Side-chain replacements in an antibody Fv modelled against a biotin carboxyl carrier protein

Target, the biotin carboxyl carrier protein of acetyl-CoA carboxylase from an Erysipelotrichia bacterium: MKIYKIKVNGKYYEVEVSAVDEVVAEIKAETKKVENVVSQGDNVILAPIAGKVLEVKVNVGDMVKKGQTVAIIEAMKLENEIQSAFAGQVSAINIKKGDDVKNKDELIVLK

Starting Fv, numbered sequentially along each chain: VH: EVQLEQSGAELMKPGASVKISCKATGYDFTLYRMEWIKQRPGHSLEWIGEIDPENGAIYYNEKVKGKVTFTADASSNTAYMQLSSLTSEDSAVYYCARGNKTFSYWGQGTTLTVSS VL: DIELTQSPATLSVTPGDSVSLSCRASQSVDNMLHWYQQKSHESPRLLIKYASILESGIPSRFSGSGSGTDFTLSINSVETEDFGVYFCQQSRSDTITFGGGTKLDIK

Here is the predicted structure of the unmutated complex.
């Protein structure tokens, strides 16, 4: 049984793997302090770019998976899928279709 | 642990300028806007404006346009607010707070007294 | 600017009482209304965000409700540490505004 540190979207995770293949890749590892205490804080999905909200794909109460597209924002005439960096239940939606958002605006709060 | 440490109290003369600092630790400084809030004694909180330290975008409250200037130095994780042409109306406690639109973490406040 | 009117201005209670504080917006702010507590000589502390979401580390005796223009902060069984001033804040518009505050005093 091996514990692996995997970097996903700039964050390191410890993963227990039941089976492993050889990986031939150079990975720039960043040492991270591992905490065993569960935080009670909310996870907030921030706007990665300024633009106009084209669609909100979730409702309050929905369960969202990490990587799930929750909104679409138009920036520079391109549609940008806003993916959740967290899994959780939607507790607030702070945007609606037609809204203009700024970079870093809080879009969706997960529980 | 997120902390915002502000510069110390200032006693100033009318007409002077002052620069208040807010040093951030415990988070990625560029992920959140920095907010500035004024509170005169016995008064409510007044939002002054915000700066995005990633790209330098600034939004001022219309009421303070021309009075304040925001800067941020990502290399030192420090935001600054400069107040110019001080009057007694500028006497207040000034807070920095971490954005974005809700203010989860606040500095300890910087007391500014403008007295002739 | 969106004006926030808090009532009452002062509320005197005995520890153990349950209270409700009102915040009314001059126009709809949807759910984008947040509540803060400020004790004497301290910075404000976020209690409730987006009308009803309890901030991490805040006691469950605090709760928020409302949407649109009318909002309520409720404290179930006030404790001595709860005395201070409570502010509402809206973030619906680009210009952020605060209410005038409600002072919660010991009776």
């Amino acid at each position: 049984m091996k514990i692996y540190k995997i970097k996903v979207n700039g964050k390191y995770y410890e993963v227990e793997v039941s089976a492993v293949d050889e990986v031939v890749a150079e990975i720039k590892a960043e040492t991270k302090k591992v905490e065993n205490v569960v935080s009670q804080g909310d996870n907030v999905i921030l706007a990665p770019i300024a633009g106009k909200v084209l669609e909100v794909k979730v409702n309050v109460g929905d369960m969202v998976k990490k990587g799930q597209t929750v909104a679409i924002i138009e920036a520079m005439k391109l549609e940008n899928e806003i993916q959740s960096a967290f899994a959780g239940q939607v507790s607030a939606i702070n945007i609606k279709k037609g809204d203009d958002v700024k970079n870093k605006d809080e879009l969706i709060v997960l529980k | 642990e997120v902390q915002l440490e502000q510069s110390g109290a200032e006693l100033m003369k009318p007409g002077a300028s002052v620069k208040i600092s807010c040093k951030a630790t415990g988070y990625d400084f560029t992920l959140y806007r920095m907010e500035w809030i004024k509170q005169r004694p016995g008064h409510s909180l007044e939002w002054i404006g915000e700066i995005d330290p990633e790209n330098g975008a600034i939004y001022y409250n219309e009421k303070v346009k021309g009075k304040v200037t925001f800067t941020a130095d990502a290399s030192s994780n420090t935001a600054y607010m400069q107040l110019s042409s001080l009057t007694s109306e500028d006497s207040a406690v000034y807070y920095c707070a971490r954005g974005n639109k809700t203010f989860s973490y606040w500095g300890q406040g910087t007391t500014l007294t403008v007295s002739s | 600017d969106i004006e926030l009117t808090q009532s009452p201005a002062t509320l005197s209670v005995t520890p153990g009482d349950s209270v409700s504080l009102s915040c009314r917006a001059s126009q709809s702010v949807d759910n984008m209304l947040h509540w803060y507590q400020q004790k004497s000589h301290e910075s404000p502390r976020l209690l409730i965000k987006y009308a009803s979401i309890l901030e991490s580390g805040i006691p469950s005796r605090f709760s928020g409700s409302g949407s649109g223009t009318d909002f309520t902060l409720s404290i179930n069984s006030v404790e001595t540490e709860d005395f201070g001033v409570y502010f509402c804040q809206q973030s619906r518009s680009d210009t952020i505004t605060f209410g005038g505050g409600t002072k919660l005093d010991i009776k």

All structures and binding effects described here, however plausible, are computed rather than measured.

Variant 1. Heavy p.Lys101Arg and p.Thr102Arg, in CDR-H3, leave predicted binding essentially as it was. Arg102 forms salt bridges with target Asp42 and Glu106, where threonine only grazed Glu106. However, Arg101 gives up lysine's bridge to target Asp105, and heavy Glu50 loses its bridge to target Lys102. Gains and losses may cancel; the starting design remains the incumbent.

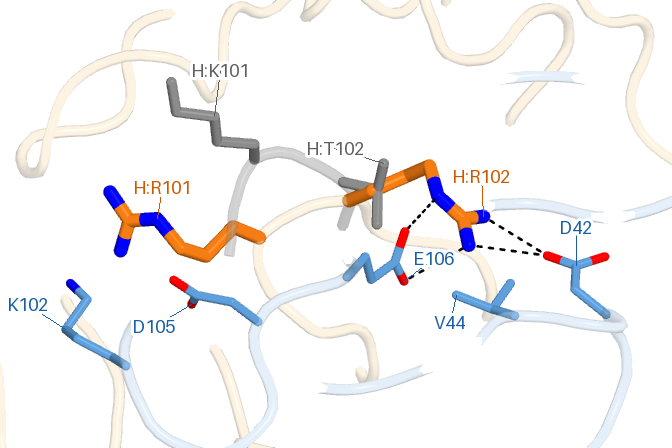
Heavy p.Lys101Arg and p.Thr102Arg near target Asp42, Asp105 and Glu106, with old side chains gray, new ones orange and target residues blue. In every panel, a dashed line is a polar contact in that particular model; the description keeps to bonds found in a majority of the models.

Variant 2. After heavy p.Asp52Tyr and p.Glu54Asp and light p.Ser56Leu, predicted affinity is lower. Both CDR-H2 carboxylates paired with target Lys104, while Ser56 hydrogen-bonded to the target Gly41 backbone. The variant cannot be placed reliably and is dropped. Removing one charge and shortening the other plausibly weakens the hold on Lys104.

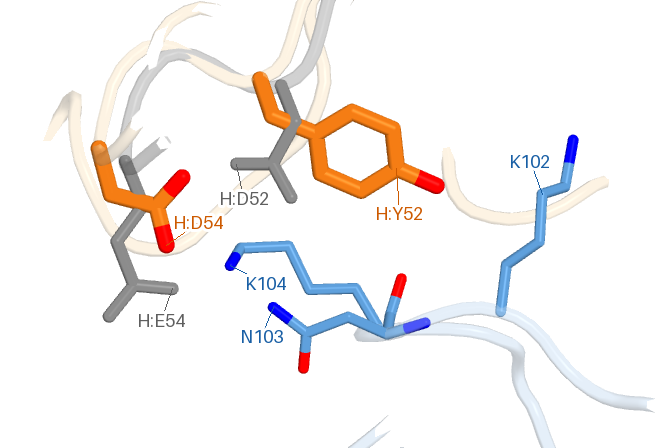
Heavy p.Asp52Tyr and p.Glu54Asp, laid onto the incumbent's pose near target Lys104.

Variant 3. With heavy p.Lys101Arg and light p.Asn31Gln, computed binding comes out about equal to the incumbent's. Arg101 preserves the salt bridge to target Asp105. The longer Gln31, in CDR-L1, loses asparagine's hydrogen bond to target Asn94, but the pose shifts and light Met32 settles against that residue, perhaps compensating. The incumbent stands.

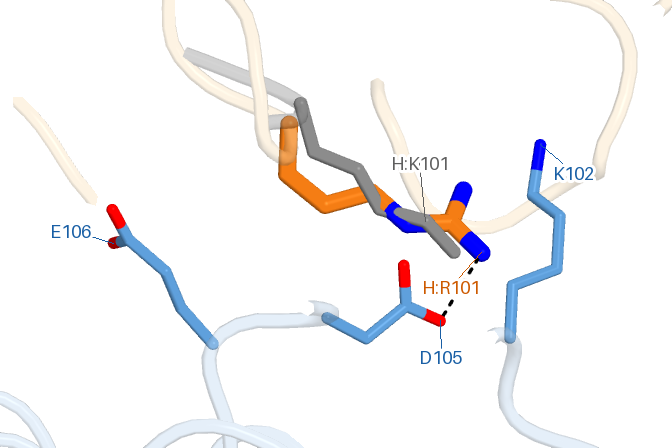
Heavy p.Lys101Arg near target Asp105, with the old binder laid onto the new pose.

Variant 4. Heavy p.Leu31Gly and light p.Lys49Glu reduce predicted binding and are discarded. Leu31 only brushed target Leu46 and Lys104, whereas framework Lys49 formed a salt bridge with target Asp42. The new binding geometry is uncertain, but an acid facing Asp42 should repel it, and glycine may also loosen CDR-H1.

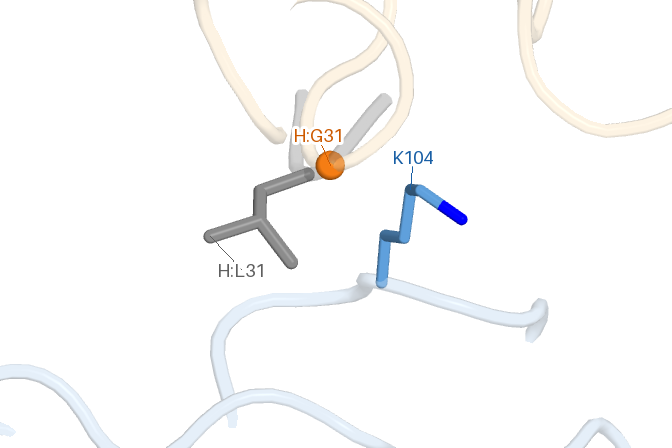
Heavy p.Leu31Gly, laid onto the incumbent's pose near target Lys104.

Variant 5. After heavy p.Thr30Ile and p.Arg33Lys, in CDR-H1, modelled affinity falls. Thr30 made a backbone hydrogen bond with target Lys104; Arg33 bound the target Asn103 backbone and the Asp105 carboxylate. No dependable pose emerges, and neither replacement is kept. Lysine retains the charge but may be unable to span both partners as a guanidinium group can.

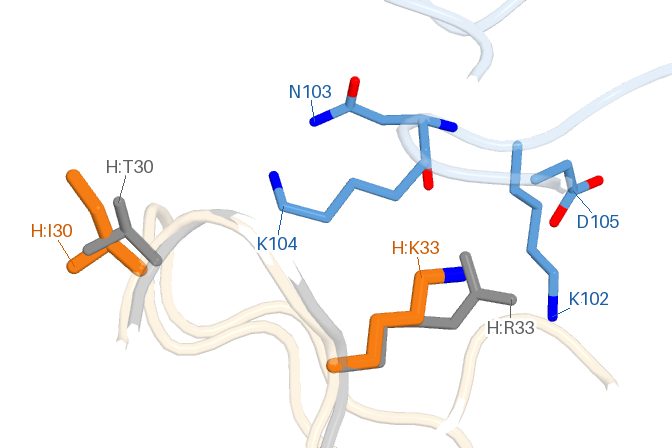
Heavy p.Thr30Ile and p.Arg33Lys, laid onto the incumbent's pose near target Asn103, Lys104 and Asp105.

Variant 6. With heavy p.Glu54Ile and light p.Tyr50Gly, predicted binding is weaker than the incumbent's. Glu54 paired with target Lys104. Tyr50, in CDR-L2, lay against target Asn94, Glu106 and Val109 and hydrogen-bonded to the first two. The complex is unresolved, but losing either the charge or the phenol ring could be costly. Both replacements are set aside.

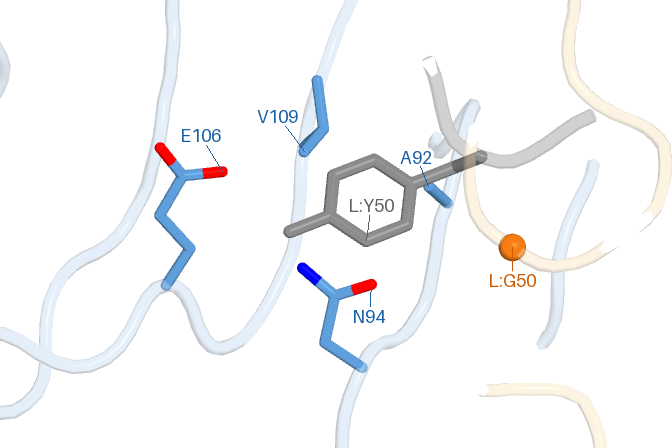
Light p.Tyr50Gly near target Asn94, Glu106 and Val109.

Variant 7. Heavy p.Tyr32Lys, p.Asn55Asp and p.Lys101Pro weaken computed binding, leaving the incumbent in place. Tyr32 and Asn55 made only glancing contact with target Lys104 and Asn103, respectively. Without a trustworthy pose the cause is conjectural: proline cannot reproduce Lys101's salt bridge to target Asp105, and Lys32 may crowd Lys104 with like charge.

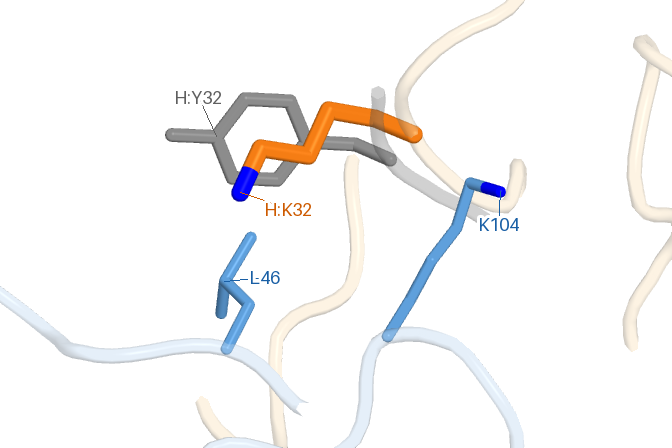
Heavy p.Tyr32Lys, laid onto the incumbent's pose near target Leu46 and Lys104.

Variant 8. After heavy p.Thr102Arg and light p.Met32Asn and p.Arg92Lys, predicted affinity is higher. Arg102 rests against target Glu106 and forms a salt bridge with it. Asn32 hydrogen-bonds to the target Asn94 backbone, which methionine's side chain cannot do. Lys92, like arginine, pairs with target Asp99 while close to Lys96. The added polar contacts probably outweigh heavy Thr30's lost backbone bond, although Arg102 brought no net gain in variant 1. This becomes the incumbent.

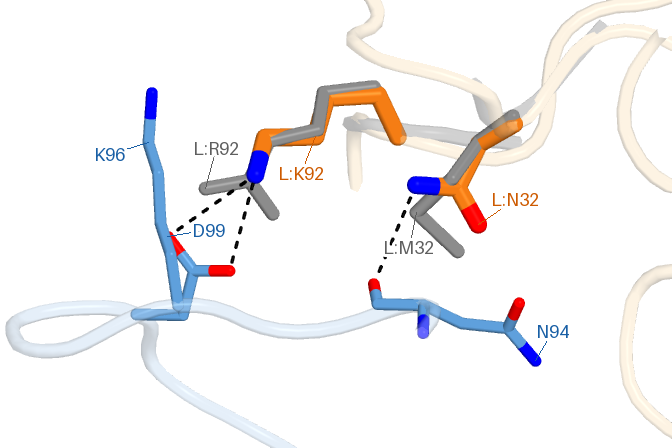
Light p.Met32Asn and p.Arg92Lys near target Asn94, Lys96 and Asp99, with the old binder laid onto the new pose.

Variant 9. With heavy p.Arg102Tyr and light p.Asp94Tyr, modelled binding comes out far weaker than the incumbent's. Arg102 paired with target Glu106, and Asp94, in CDR-L3, lay at the edge of contact with target Lys102. No convincing pose is found, and the variant is dropped. Bulky neutral rings may fit poorly where charged groups faced opposite charges.

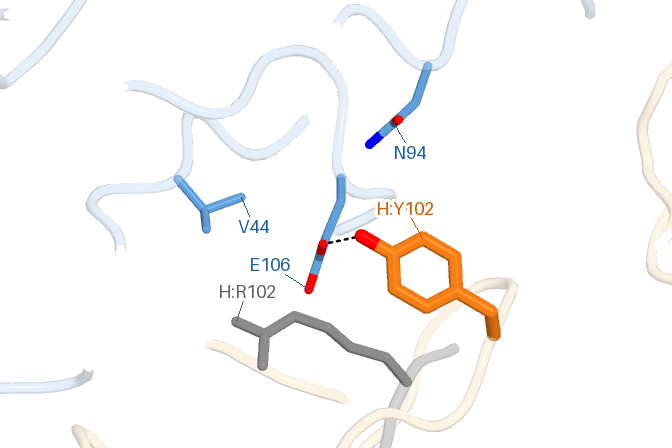
Heavy p.Arg102Tyr near target Val44, Asn94 and Glu106.

Variant 10. Heavy p.Glu54Pro and light p.Tyr50Trp sharply reduce predicted binding and are not retained. The binder's placement is uncertain. Proline removes a carboxylate from target Lys104 and may distort CDR-H2. Tryptophan is aromatic but larger, and lacks the hydroxyl that suits tyrosine to target Asn94 and Glu106. As in variant 6, the two positions' effects cannot be separated.

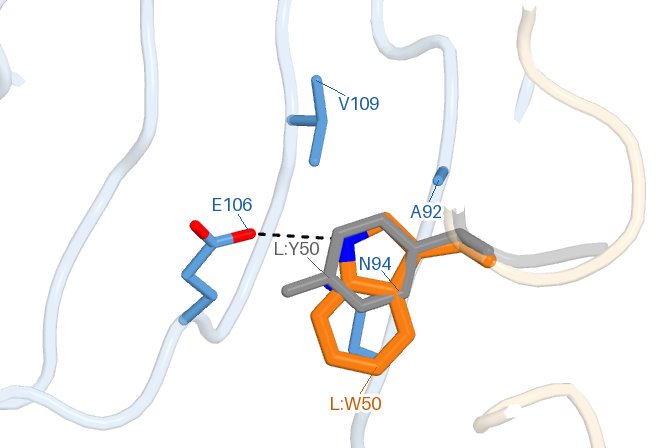
Light p.Tyr50Trp near target Asn94, Glu106 and Val109.

Variant 11. After heavy p.Leu31Thr and p.Asp52Tyr, computed affinity is much lower, and the incumbent stays. Leu31 scarcely reached target Lys104, whereas Asp52 lay against it in a salt bridge. The new contacts cannot be assigned. Tyr52 also featured in variant 2, suggesting that this position needs a small acid.

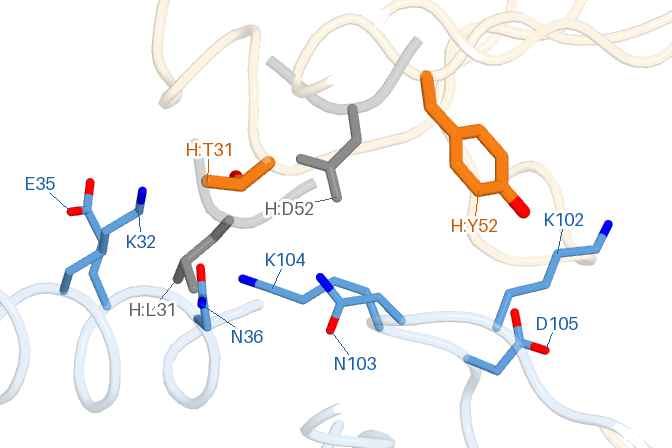
Heavy p.Leu31Thr and p.Asp52Tyr near target Lys102, Asn103, Lys104 and Asp105.

Variant 12. With heavy p.Lys101Arg and light p.Ile53Leu, predicted binding is stronger than the incumbent's, and both are adopted. Lys101 had only packed against target Asp105 in the incumbent; arginine adds a salt bridge there and a hydrogen bond to the target Asn94 backbone. Leu53, in CDR-L2, covers target Ala92 and Val109 instead of Ser91 and Ala92, while light Tyr50 loses its bond to Asn94. Since Arg101 gave no net gain in variants 1 and 3, any benefit probably depends on its surroundings.

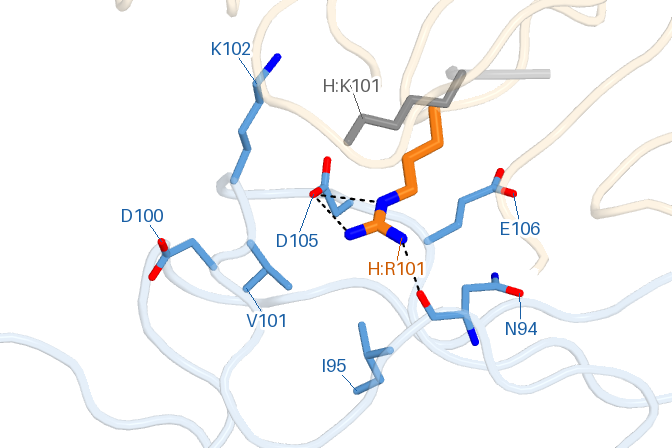
Heavy p.Lys101Arg near target Asn94 and Asp105.

Variant 13. Heavy p.Ala57Asp and light p.Thr95Pro boost modelled binding and are carried forward. Neither original residue contacted the target steadily; Asp57 merely skims target Asn9, and Pro95 stays clear. Neighbouring light Asp94 trades packing and a backbone hydrogen bond with target Lys102 for a salt bridge. Proline may help by shaping CDR-L3, though this is not tested alone.

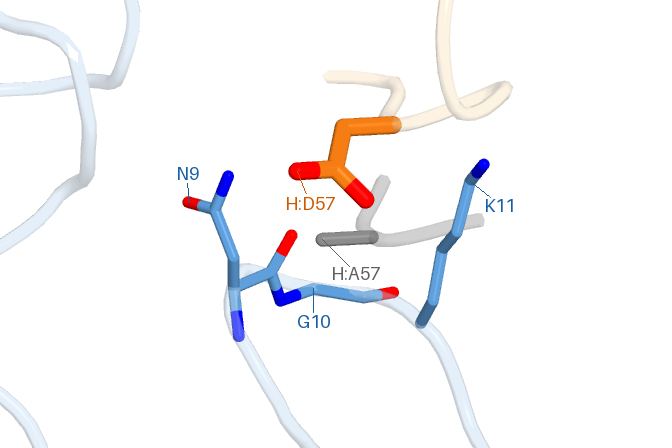
Heavy p.Ala57Asp near target Asn9, Gly10 and Lys11.

Variant 14. After heavy p.Thr30Glu and p.Phe103Leu, predicted affinity rises, giving a new incumbent. Glu30, like threonine, only grazes target Lys104, and neither residue at heavy position 103 engages the target steadily. The contacts do not explain the gain.

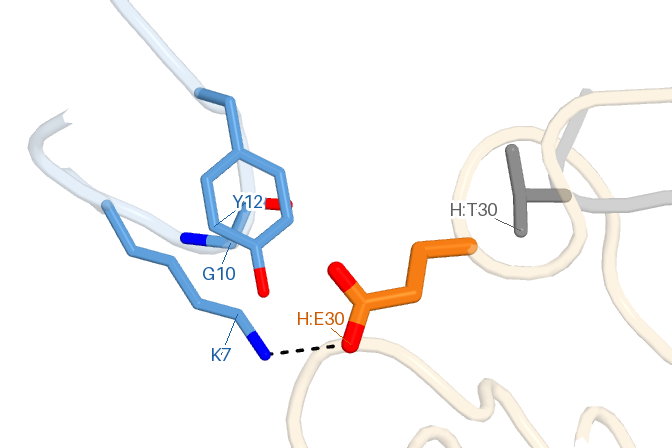
Heavy p.Thr30Glu near target Lys7, Gly10 and Tyr12.

Variant 15. With heavy p.Arg33Lys and light p.Asn31Arg, computed binding comes out far weaker than the incumbent's. Lys33 keeps the bond to the target Asn103 backbone but loses the Asp105 salt bridge, consistent with variant 5. Arg31 forfeits asparagine's hydrogen bonds to target Ile93 and Asn94. The pose shifts, and heavy Arg101 and light Asn32 also release the Asn94 backbone. This broader disruption probably explains the decline; the variant is dropped.

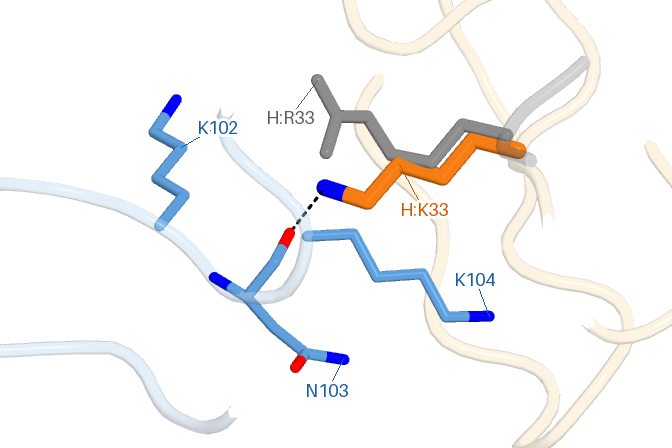
Heavy p.Arg33Lys near target Lys102, Asn103 and Lys104, with the old binder laid onto the new pose.

Variant 14 is the best design overall, with a confidently modelled interface and predicted binding far stronger than the starting design's. It combines the replacements of variants 8, 12, 13 and 14.

Final Fv: VH: EVQLEQSGAELMKPGASVKISCKATGYDFELYRMEWIKQRPGHSLEWIGEIDPENGDIYYNEKVKGKVTFTADASSNTAYMQLSSLTSEDSAVYYCARGNRRLSYWGQGTTLTVSS VL: DIELTQSPATLSVTPGDSVSLSCRASQSVDNNLHWYQQKSHESPRLLIKYASLLESGIPSRFSGSGSGTDFTLSINSVETEDFGVYFCQQSKSDPITFGGGTKLDIK

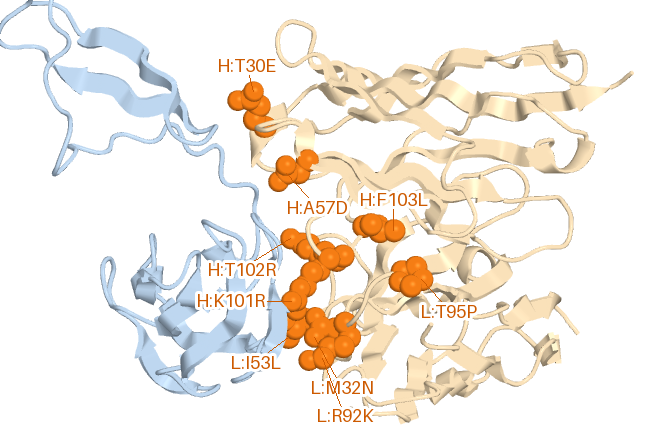
The final complex, with the target pale blue, the binder pale orange and side chains that differ from the start as orange spheres.

The predictions favor complementary charges along the target loop from Lys102 to Glu106. Heavy Asp52 and Glu54 hold target Lys104, assisted by heavy Asn100 at its backbone. Heavy Glu50 and light Asp94 pair with target Lys102, with heavy Tyr59 alongside. Arginines suit the target's acids, with heavy Arg33 and Arg101 at Asp105 and heavy Arg102 at Glu106.

On the light chain, the models favor small amides at positions 31 and 32 for target Ile93 and Asn94, tyrosine at 50 for Asn94, Glu106 and Val109, and an aliphatic side chain at 53 over Ser91, Ala92 and Val109. Light Lys49, Asp30 and Lys92 complement target Asp42, Lys96 and Asp99, respectively.

Because replacements always came in combination, individual assignments remain inferences. The predictions nevertheless argue against removing or shortening the acids around target Lys104, exchanging heavy Arg33 for lysine, replacing light Tyr50, reversing the charge of light Lys49, or putting bulky rings or proline in place of salt-bridging residues.